# Fitting a minibinder to a VapC family toxin

The binder covers a mostly helical surface, bordered by loops, where leucine, phenylalanine and valine lie among glutamines and charged side chains. This surface belongs to a VapC family toxin of a type II toxin-antitoxin system from Cyanophyceae.

Target sequence: MTLDYVLDSNIFILLFNDQLDEPIPEGRLGFSVITEIELLSFAGLSDEDGQLIRQQLQVLERLPLDEAVSERAIRLRRRFRLKTPDAIVVASALVADAVLLTNDQQLLGVEGLRARALKMREAR

Starting minibinder, 91 residues: MSEEEEKEKKKRRILLLKFQYEIMKAQLYGFEKENEEKKGNGEERKKLVKIARKLMKEIKKALEKYIKDGSGDIEKLEELFQEFQKLLFEQ

A model of the two together, with the target as the first chain:
């Protein structure tokens, strides 16, 4: 019924590269069209790995770029100087009334957005 | 050469399997929450949650073994993941 978290592509990428030191929190998960595009267009992605990613995304809630998201993204761009992909991601989380999981510092600072970063591994 | 490419491919495969496991955990949580919120849901859904929880533990053990010794049964692990998906989404 309700969505708990929206996953930014940043979180998926960190998980895929084993850079998170914290599990994805338990809850109902969704993702935006932007996240889908970014994950599946990653350079060097094999057909096999891409198909696996598609299968996993099919079991999550896909948040469409509809009129509600578009209208909110327009206001976010005007107010916060966000790039369009970021505005759509934030708008998707706001429309879904969910917490955005992201380690992007710009998005963590957006006023009015519930956002949460996950702990990262120390890397060299 | 091709040995180095095989090592990198296996590393990536392990990370994708870890990703799949995290998604599976989130799915079970959502399924359990839905079950608690729907009054009068049958004993069938409770049995499905119980079976899914046992299967999730089996998957975790198989994944940890594959990561640790590198020669575990990847095909069985993939079958277990498919079984989990069927249990929750074909009902």
């Amino acid at each position: 019924m309700t969505l708990d978290y929206v996953l930014d592509s940043n979180i998926f990428i960190l998980l895929f590269n084993d850079q998170l030191d914290e599990p994805i929190p338990e809850g109902r998960l969704g993702f935006s069209v932007i996240t889908e595009i970014e994950l599946l267009s990653f350079a060097g992605l094999s057909d096999e790995d891409g198909q696996l990613i598609r299968q996993q995304l099919q079991v999550l809630e896909r948040l469409p770029l509809d009129e509600a998201v578009s209208e909110r993204a327009i206001r976010l761009r005007r107010r916060f100087r966000l790039k369009t992909p970021d505005a759509i991601v934030v708008a998707s989380a706001l429309v879904a009334d969910a917490v955005l999981l992201t380690n992007d510092q710009q998005l963590l600072g957006v006023e009015g957005l519930r956002a949460r970063a996950l702990k990262m591994r120390e890397a060299r | 050469m091709s040995e180095e490419e095989e090592k990198e491919k296996k590393k990536r495969r392990i990370l994708l399997l870890k990703f799949q496991y995290e998604i599976m955990k989130a799915q079970l949580y959502g399924f359990e929450k839905e079950n608690e919120e729907k009054k009068g849901n049958g004993e069938e859904r409770k049995k499905l949650v119980k079976i899914a929880r046992k299967l999730m533990k089996e998957i975790k053990k198989a994944l940890e073994k594959y990561i640790k010794d590198g020669s575990g049964d990847i095909e069985k692990l993939e079958e277990l993941f498919q079984e989990f998906q069927k249990l929750l989404f074909e009902q």

All structures and binding effects here are computed, not measured, and may be mistaken. Each variant is compared with the parent sequence, the best design up to that point. Replacements are always in the binder, and the toxin's residues are marked "target".

## F to S at position 19

F19, in helix 1, rests against target F12, L15 and Q56. Is serine here bad news for binding?

Result: No, predicted binding rises, and this variant becomes the parent sequence. S19 touches target L15 and F16 and hydrogen-bonds to target Q56. Binder A26 and Q27 gain hydrogen bonds to the backbone of target G27 and L29, respectively, although binder L15 and L16 lose some packing. The smaller side chain may let the helix settle more favorably.

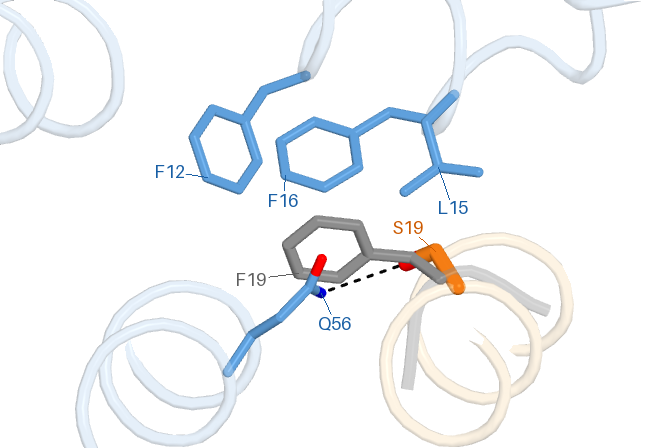
F to S at position 19, with the old side chain gray, the new one orange, and target F12, L15, F16 and Q56 blue. Here and below, any dashes link polar atoms that lie close in one sampled model; the discussion ignores those that don't recur across predictions.

## R to N at position 13, Q to H at 20, I to F at 23

R13 grazes target E48 and L52, Q20 meets target Q56, and I23 lies against target F12, L15 and L60. What consequence do these replacements have?

Result: Essentially none is predicted, so the parent sequence stays. N13 remains peripheral, H20 adds target Q55, and F23 adds target L7, I24 and Q56. Wider contact does not guarantee a gain.

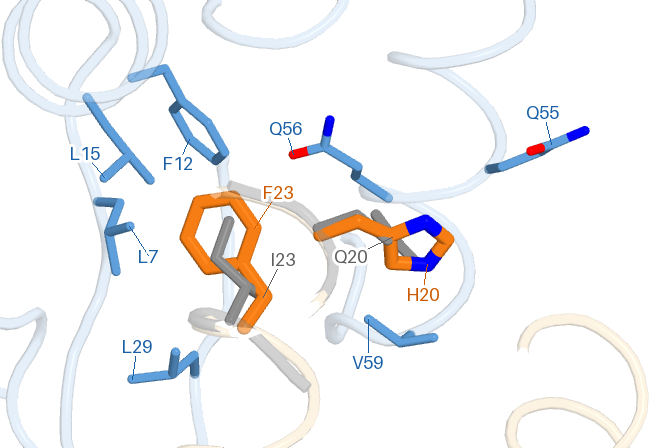
I to F at position 23 and Q to H at 20, with target L7, F12, L15, Q55 and Q56.

## R to H at position 13, S to Y at 19, Q to W at 27

R13 sits at the rim, while S19 hydrogen-bonds to target Q56 and Q27 to the backbone of target L29 and V59. How does this variant compare with the parent sequence?

Result: It is predicted to underperform and is dropped. H13 hydrogen-bonds to target E48 and D49, Y19 bonds to target D18, and W27 leans on target V59. Losing the earlier hydrogen bonds at 19 and 27 may outweigh these additions.

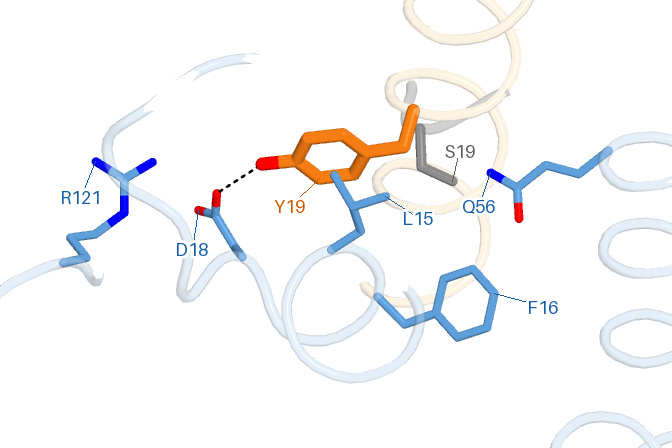
S to Y at position 19, with target L15, F16, D18 and Q56.

## L to K at position 16, Q to Y at 20 and 27, E to Y at 78

L16 nestles against target F16, D49 and L52, Q20 meets target Q56, and Q27 bonds to the target backbone. E78, in helix 3, has no steady partner. Do these replacements strengthen or weaken the complex?

Result: They greatly weaken it in the prediction and are discarded. No reliable binding arrangement emerges, so contacts cannot explain the loss. Putting a charge at a partly hydrophobic site and adding bulky rings are both plausible causes.

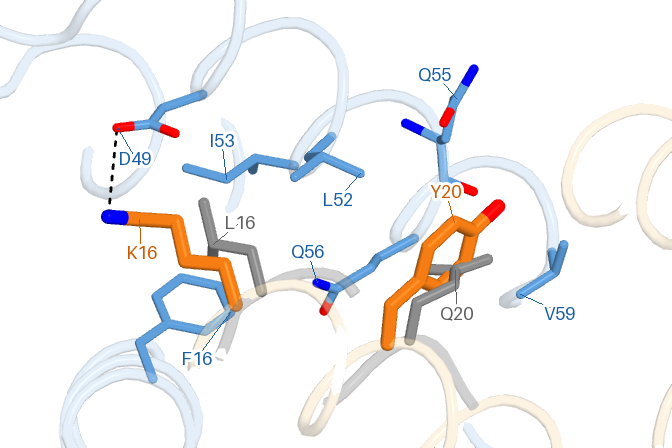
L to K at position 16 and Q to Y at 20, with target F16, D49, L52 and Q56.

## R to H at position 12

R12, in helix 1, only brushes target D49. What would you expect histidine to do to binding?

Result: Probably nothing, according to the prediction, and the parent sequence stays. H12 meets target D49 just as lightly, so there seems little to gain or lose.

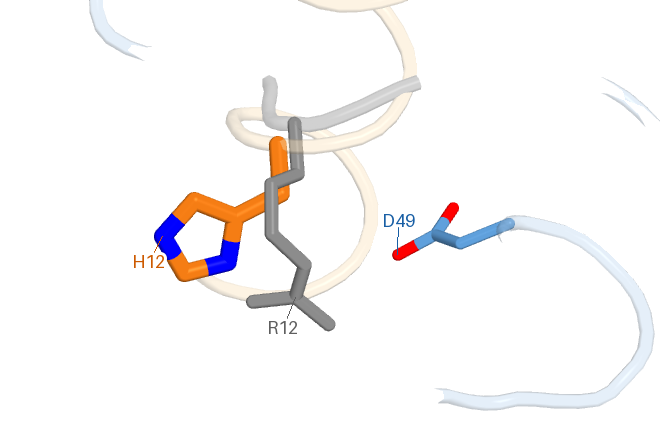
R to H at position 12, with target D49.

## L to H at position 17, Q to D at 82

L17 skims target L52, and Q82, in helix 3, makes no lasting target contact. If both are replaced, does binding go down?

Result: No, predicted binding goes up, and both are carried forward. H17 settles against target L52, while D82 still has no partner. The ring's fuller contact is a likely contributor, though neither replacement is tested alone.

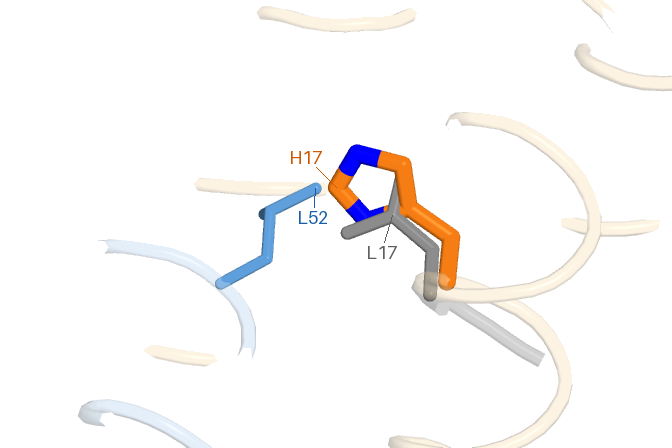
L to H at position 17, with target L52.

## M to H at position 24, Q to V at 27, Q to T at 85

M24 and Q85 touch target V59, and Q85 hydrogen-bonds to target Q58. Q27 bonds to the backbone of target L29 and V59. Are these replacements bad news for binding?

Result: No, modelled binding rises, and all three enter the parent sequence. Each new side chain contacts target V59, with V27 also reaching target L29 and T85 target Q58. Compact packing around this hydrophobic spot may more than repay the lost hydrogen bonds.

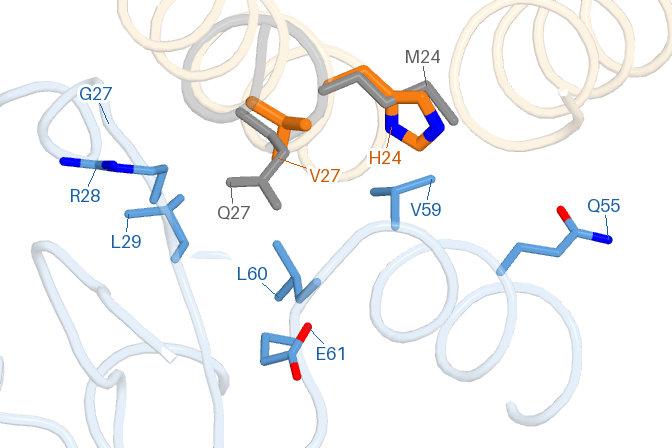
Q to V at position 27 and M to H at 24, with target L29, V59 and L60.

## R to K at position 13

R13 now only grazes target L52. What consequence does lysine have for binding?

Result: Predicted binding is about unchanged, and R13 stays. K13 forms a salt bridge with target E48, but ion pairs at a rim compete with water and may add little.

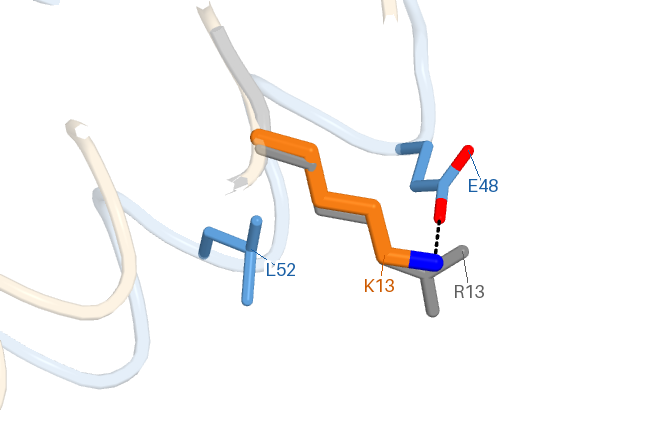
R to K at position 13, with target E48 and L52.

## K to Q at position 25

K25 makes faint contact with target E26, in a loop. How does a variant with glutamine compare?

Result: It is expected to roughly match the parent sequence, which is retained. Q25 has no steady partner, suggesting that the lysine's charge contributes little.

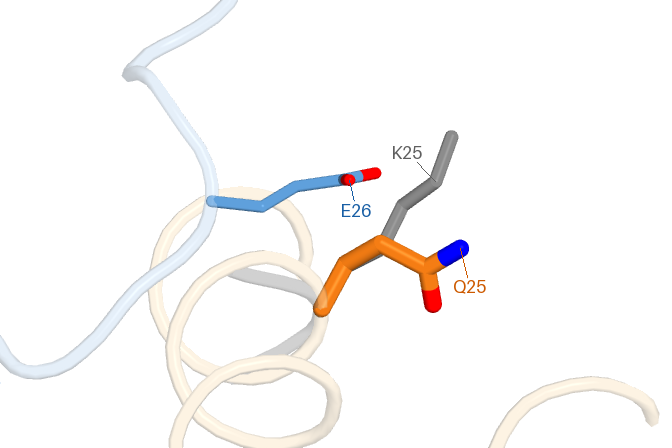
K to Q at position 25, with target E26.

## F to M at position 89

F89, in helix 3, leans on target V59. Does methionine strengthen or weaken the complex?

Result: It does neither in the prediction and is not kept. M89 lies against target Q58 instead, perhaps trading one modest contact for another.

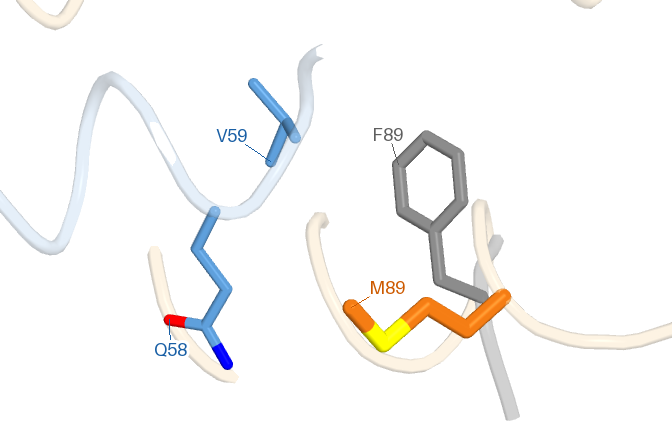
F to M at position 89, with target Q58 and V59.

## L to Y at position 16

L16 fits against target F16, D49 and L52, and its backbone hydrogen-bonds to target Q56. What would you expect tyrosine to do to binding?

Result: It is predicted to weaken binding, so L16 stays. Y16 keeps those contacts and adds target I53, so the contacts alone do not explain the loss. A rigid ring with a polar tip may fit this site less comfortably.

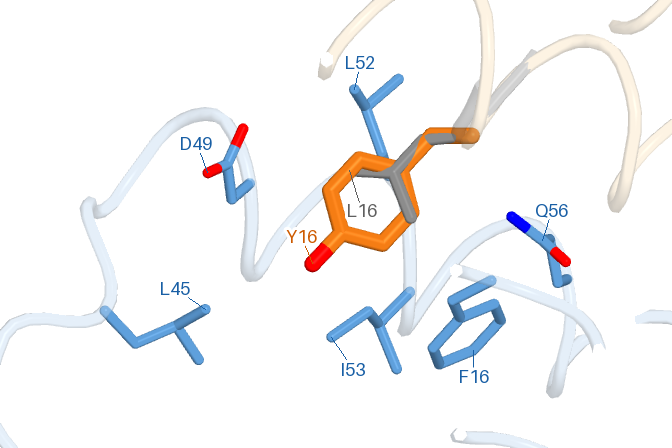
L to Y at position 16, with target F16, D49, L52 and I53.

## L to I at position 16, S to N at 19, E to D at 22, K to N at 25

L16 and S19 both engage target F16 and Q56, while E22 skims target L15 and K25 target E26. With these replacements, does binding go down?

Result: Yes, predicted binding drops sharply, and the variant is discarded. I16 loses target F16 and D49. N19 loses target F16 and Q56, bonding to the backbone of target L15 instead. D22 and N25 make little or no contact. Disruption around target F16 and Q56 is the likely cause, though no replacement is isolated.

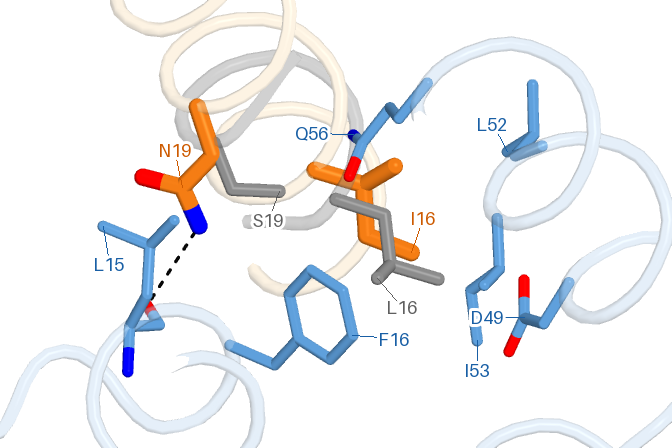
L to I at position 16 and S to N at 19, with target L15, F16, D49, L52 and Q56.

## K to T at position 25

K25 just reaches target E26. Is threonine bad news for binding?

Result: No, the prediction is neutral, and K25 stays. Like glutamine, T25 finds no lasting partner, which fits a tolerant edge position.

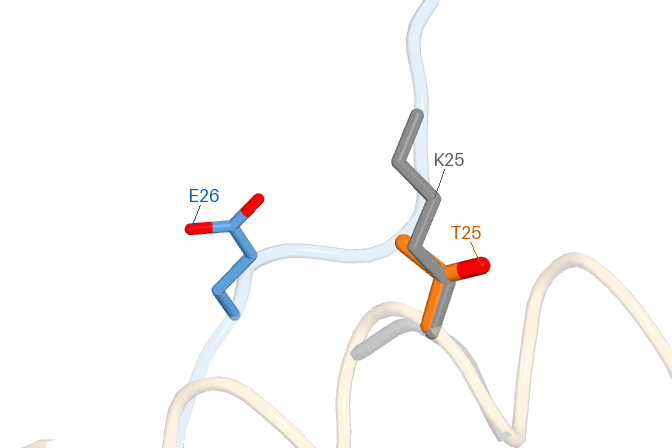
K to T at position 25, with target E26.

## A to G at position 26, F to Y at 89

A26 touches target I24 and shares a backbone hydrogen bond with target G27, while F89 rests on target V59. What consequence does this pair have?

Result: Computed binding becomes weaker, and neither is kept. G26 retains the hydrogen bond but loses target I24, and Y89 only brushes target Q58. Glycine removes a methyl group and tends to loosen helices, which may explain the loss, though tyrosine could contribute.

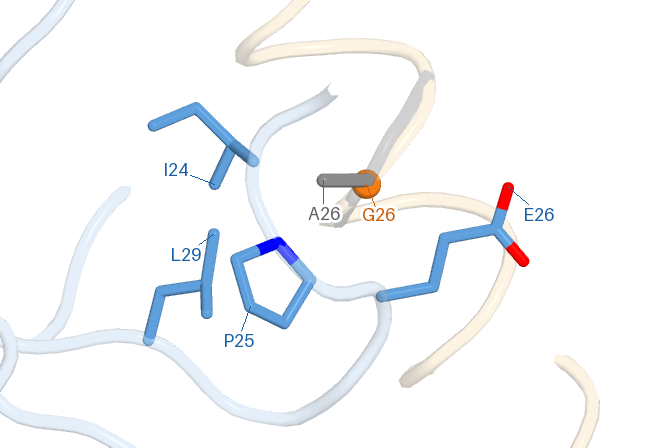
A to G at position 26, with target I24, P25, E26 and L29.

## L to F at position 15

Binder L15 lies against target D18. How does a variant with phenylalanine compare?

Result: It is predicted to perform much like the parent sequence, which stays. F15 adds target N17, but this polar patch probably offers a larger hydrophobic group little reward.

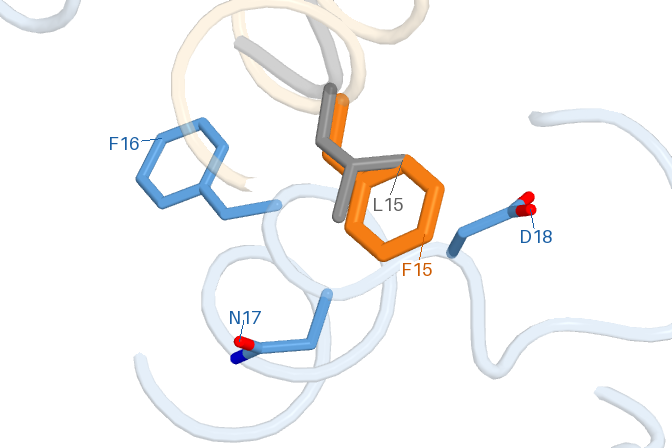
L to F at position 15, with target F16, N17 and D18.

## Y to G at position 29

Y29, in helix 1, rests on target E26. Does glycine strengthen or weaken the complex?

Result: It strengthens the modelled complex and is carried forward. G29 hardly reaches target E26, while binder R13 gains packing against target L52. The contacts offer no clear explanation, but removing the ring may ease the fit beside the target loop.

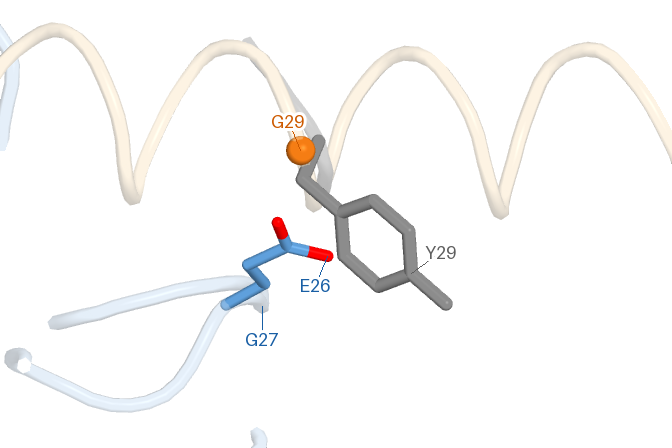
Y to G at position 29, with target E26 and G27.

## K to R at position 9, Q to A at 20, E to K at 78, F to K at 89

K9 has no steady partner, Q20 hydrogen-bonds to target Q55 and touches target Q56, E78 skims target L52, and F89 meets target V59. What would you expect these replacements to do to binding?

Result: They are predicted to strengthen it, and all are kept. R9 remains without a partner, A20 preserves contact with target Q56, and K78 makes a backbone hydrogen bond to target Q55. K89 bonds to the backbone of target L60 and forms a salt bridge with target E61. Binder F81 and F84 gain packing on target Q55 and V59, respectively, so the group may work by engaging helix 3 more fully.

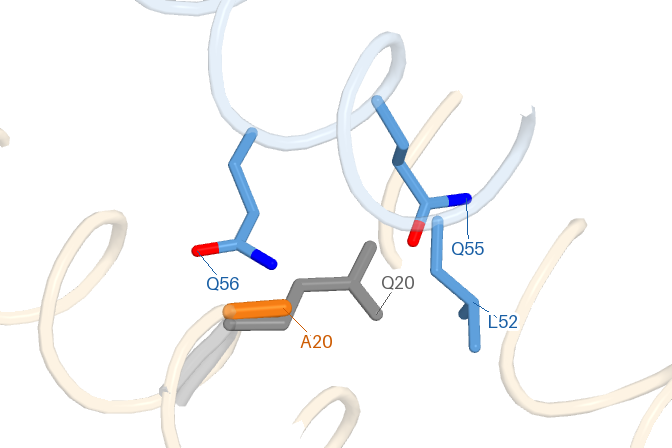
Q to A at position 20, with target L52, Q55 and Q56.

## What this target wants from a binder

That last variant is the best overall, with a confidently modelled interface and far better predicted binding than the start.

Final sequence: MSEEEEKERKKRRILLHKSAYEIHKAVLGGFEKENEEKKGNGEERKKLVKIARKLMKEIKKALEKYIKDGSGDIEKLKELFDEFTKLLKEQ

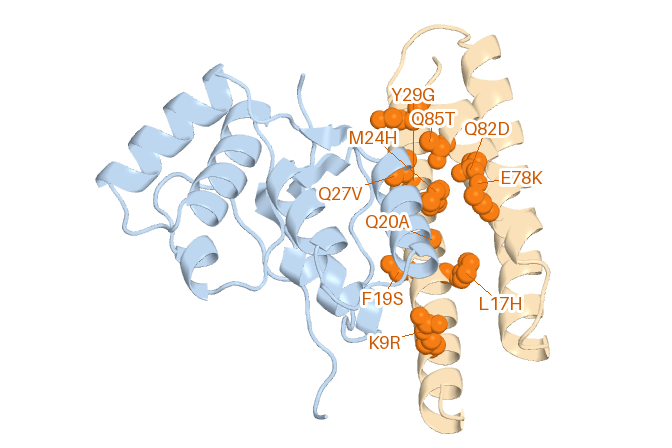
The final complex, with the target pale blue, the binder pale orange, and side chains that differ from the start as orange spheres.

The predictions favor an interface built on helix 1. At its center, leucine at 16 meets target F16 and L52, a small serine at 19 hydrogen-bonds to target Q56, and a hydrophobic residue at 23 covers target L15 and L60. Beside the target loop, they favor alanine at 26 and glycine over tyrosine at 29.

Other preferences rest on grouped replacements: histidine at 17 against target L52, alanine at 20 against target Q56, and binder H24, V27 and T85 around target V59. In helix 3, K78 reaches target Q55 and K89 pairs with target E61. Binder R12, K33 and E34 form outlying salt bridges in the final model, but the single replacements tried at 12, 13, 15 and 25 change little.

The predictions discourage tyrosine at 16 and phenylalanine at 19. Less directly, they count against lysine or isoleucine at 16, tyrosine or asparagine at 19, glycine at 26 and large rings at 27. Overall, they favor side chains sized to their sites over those that simply touch more of the target.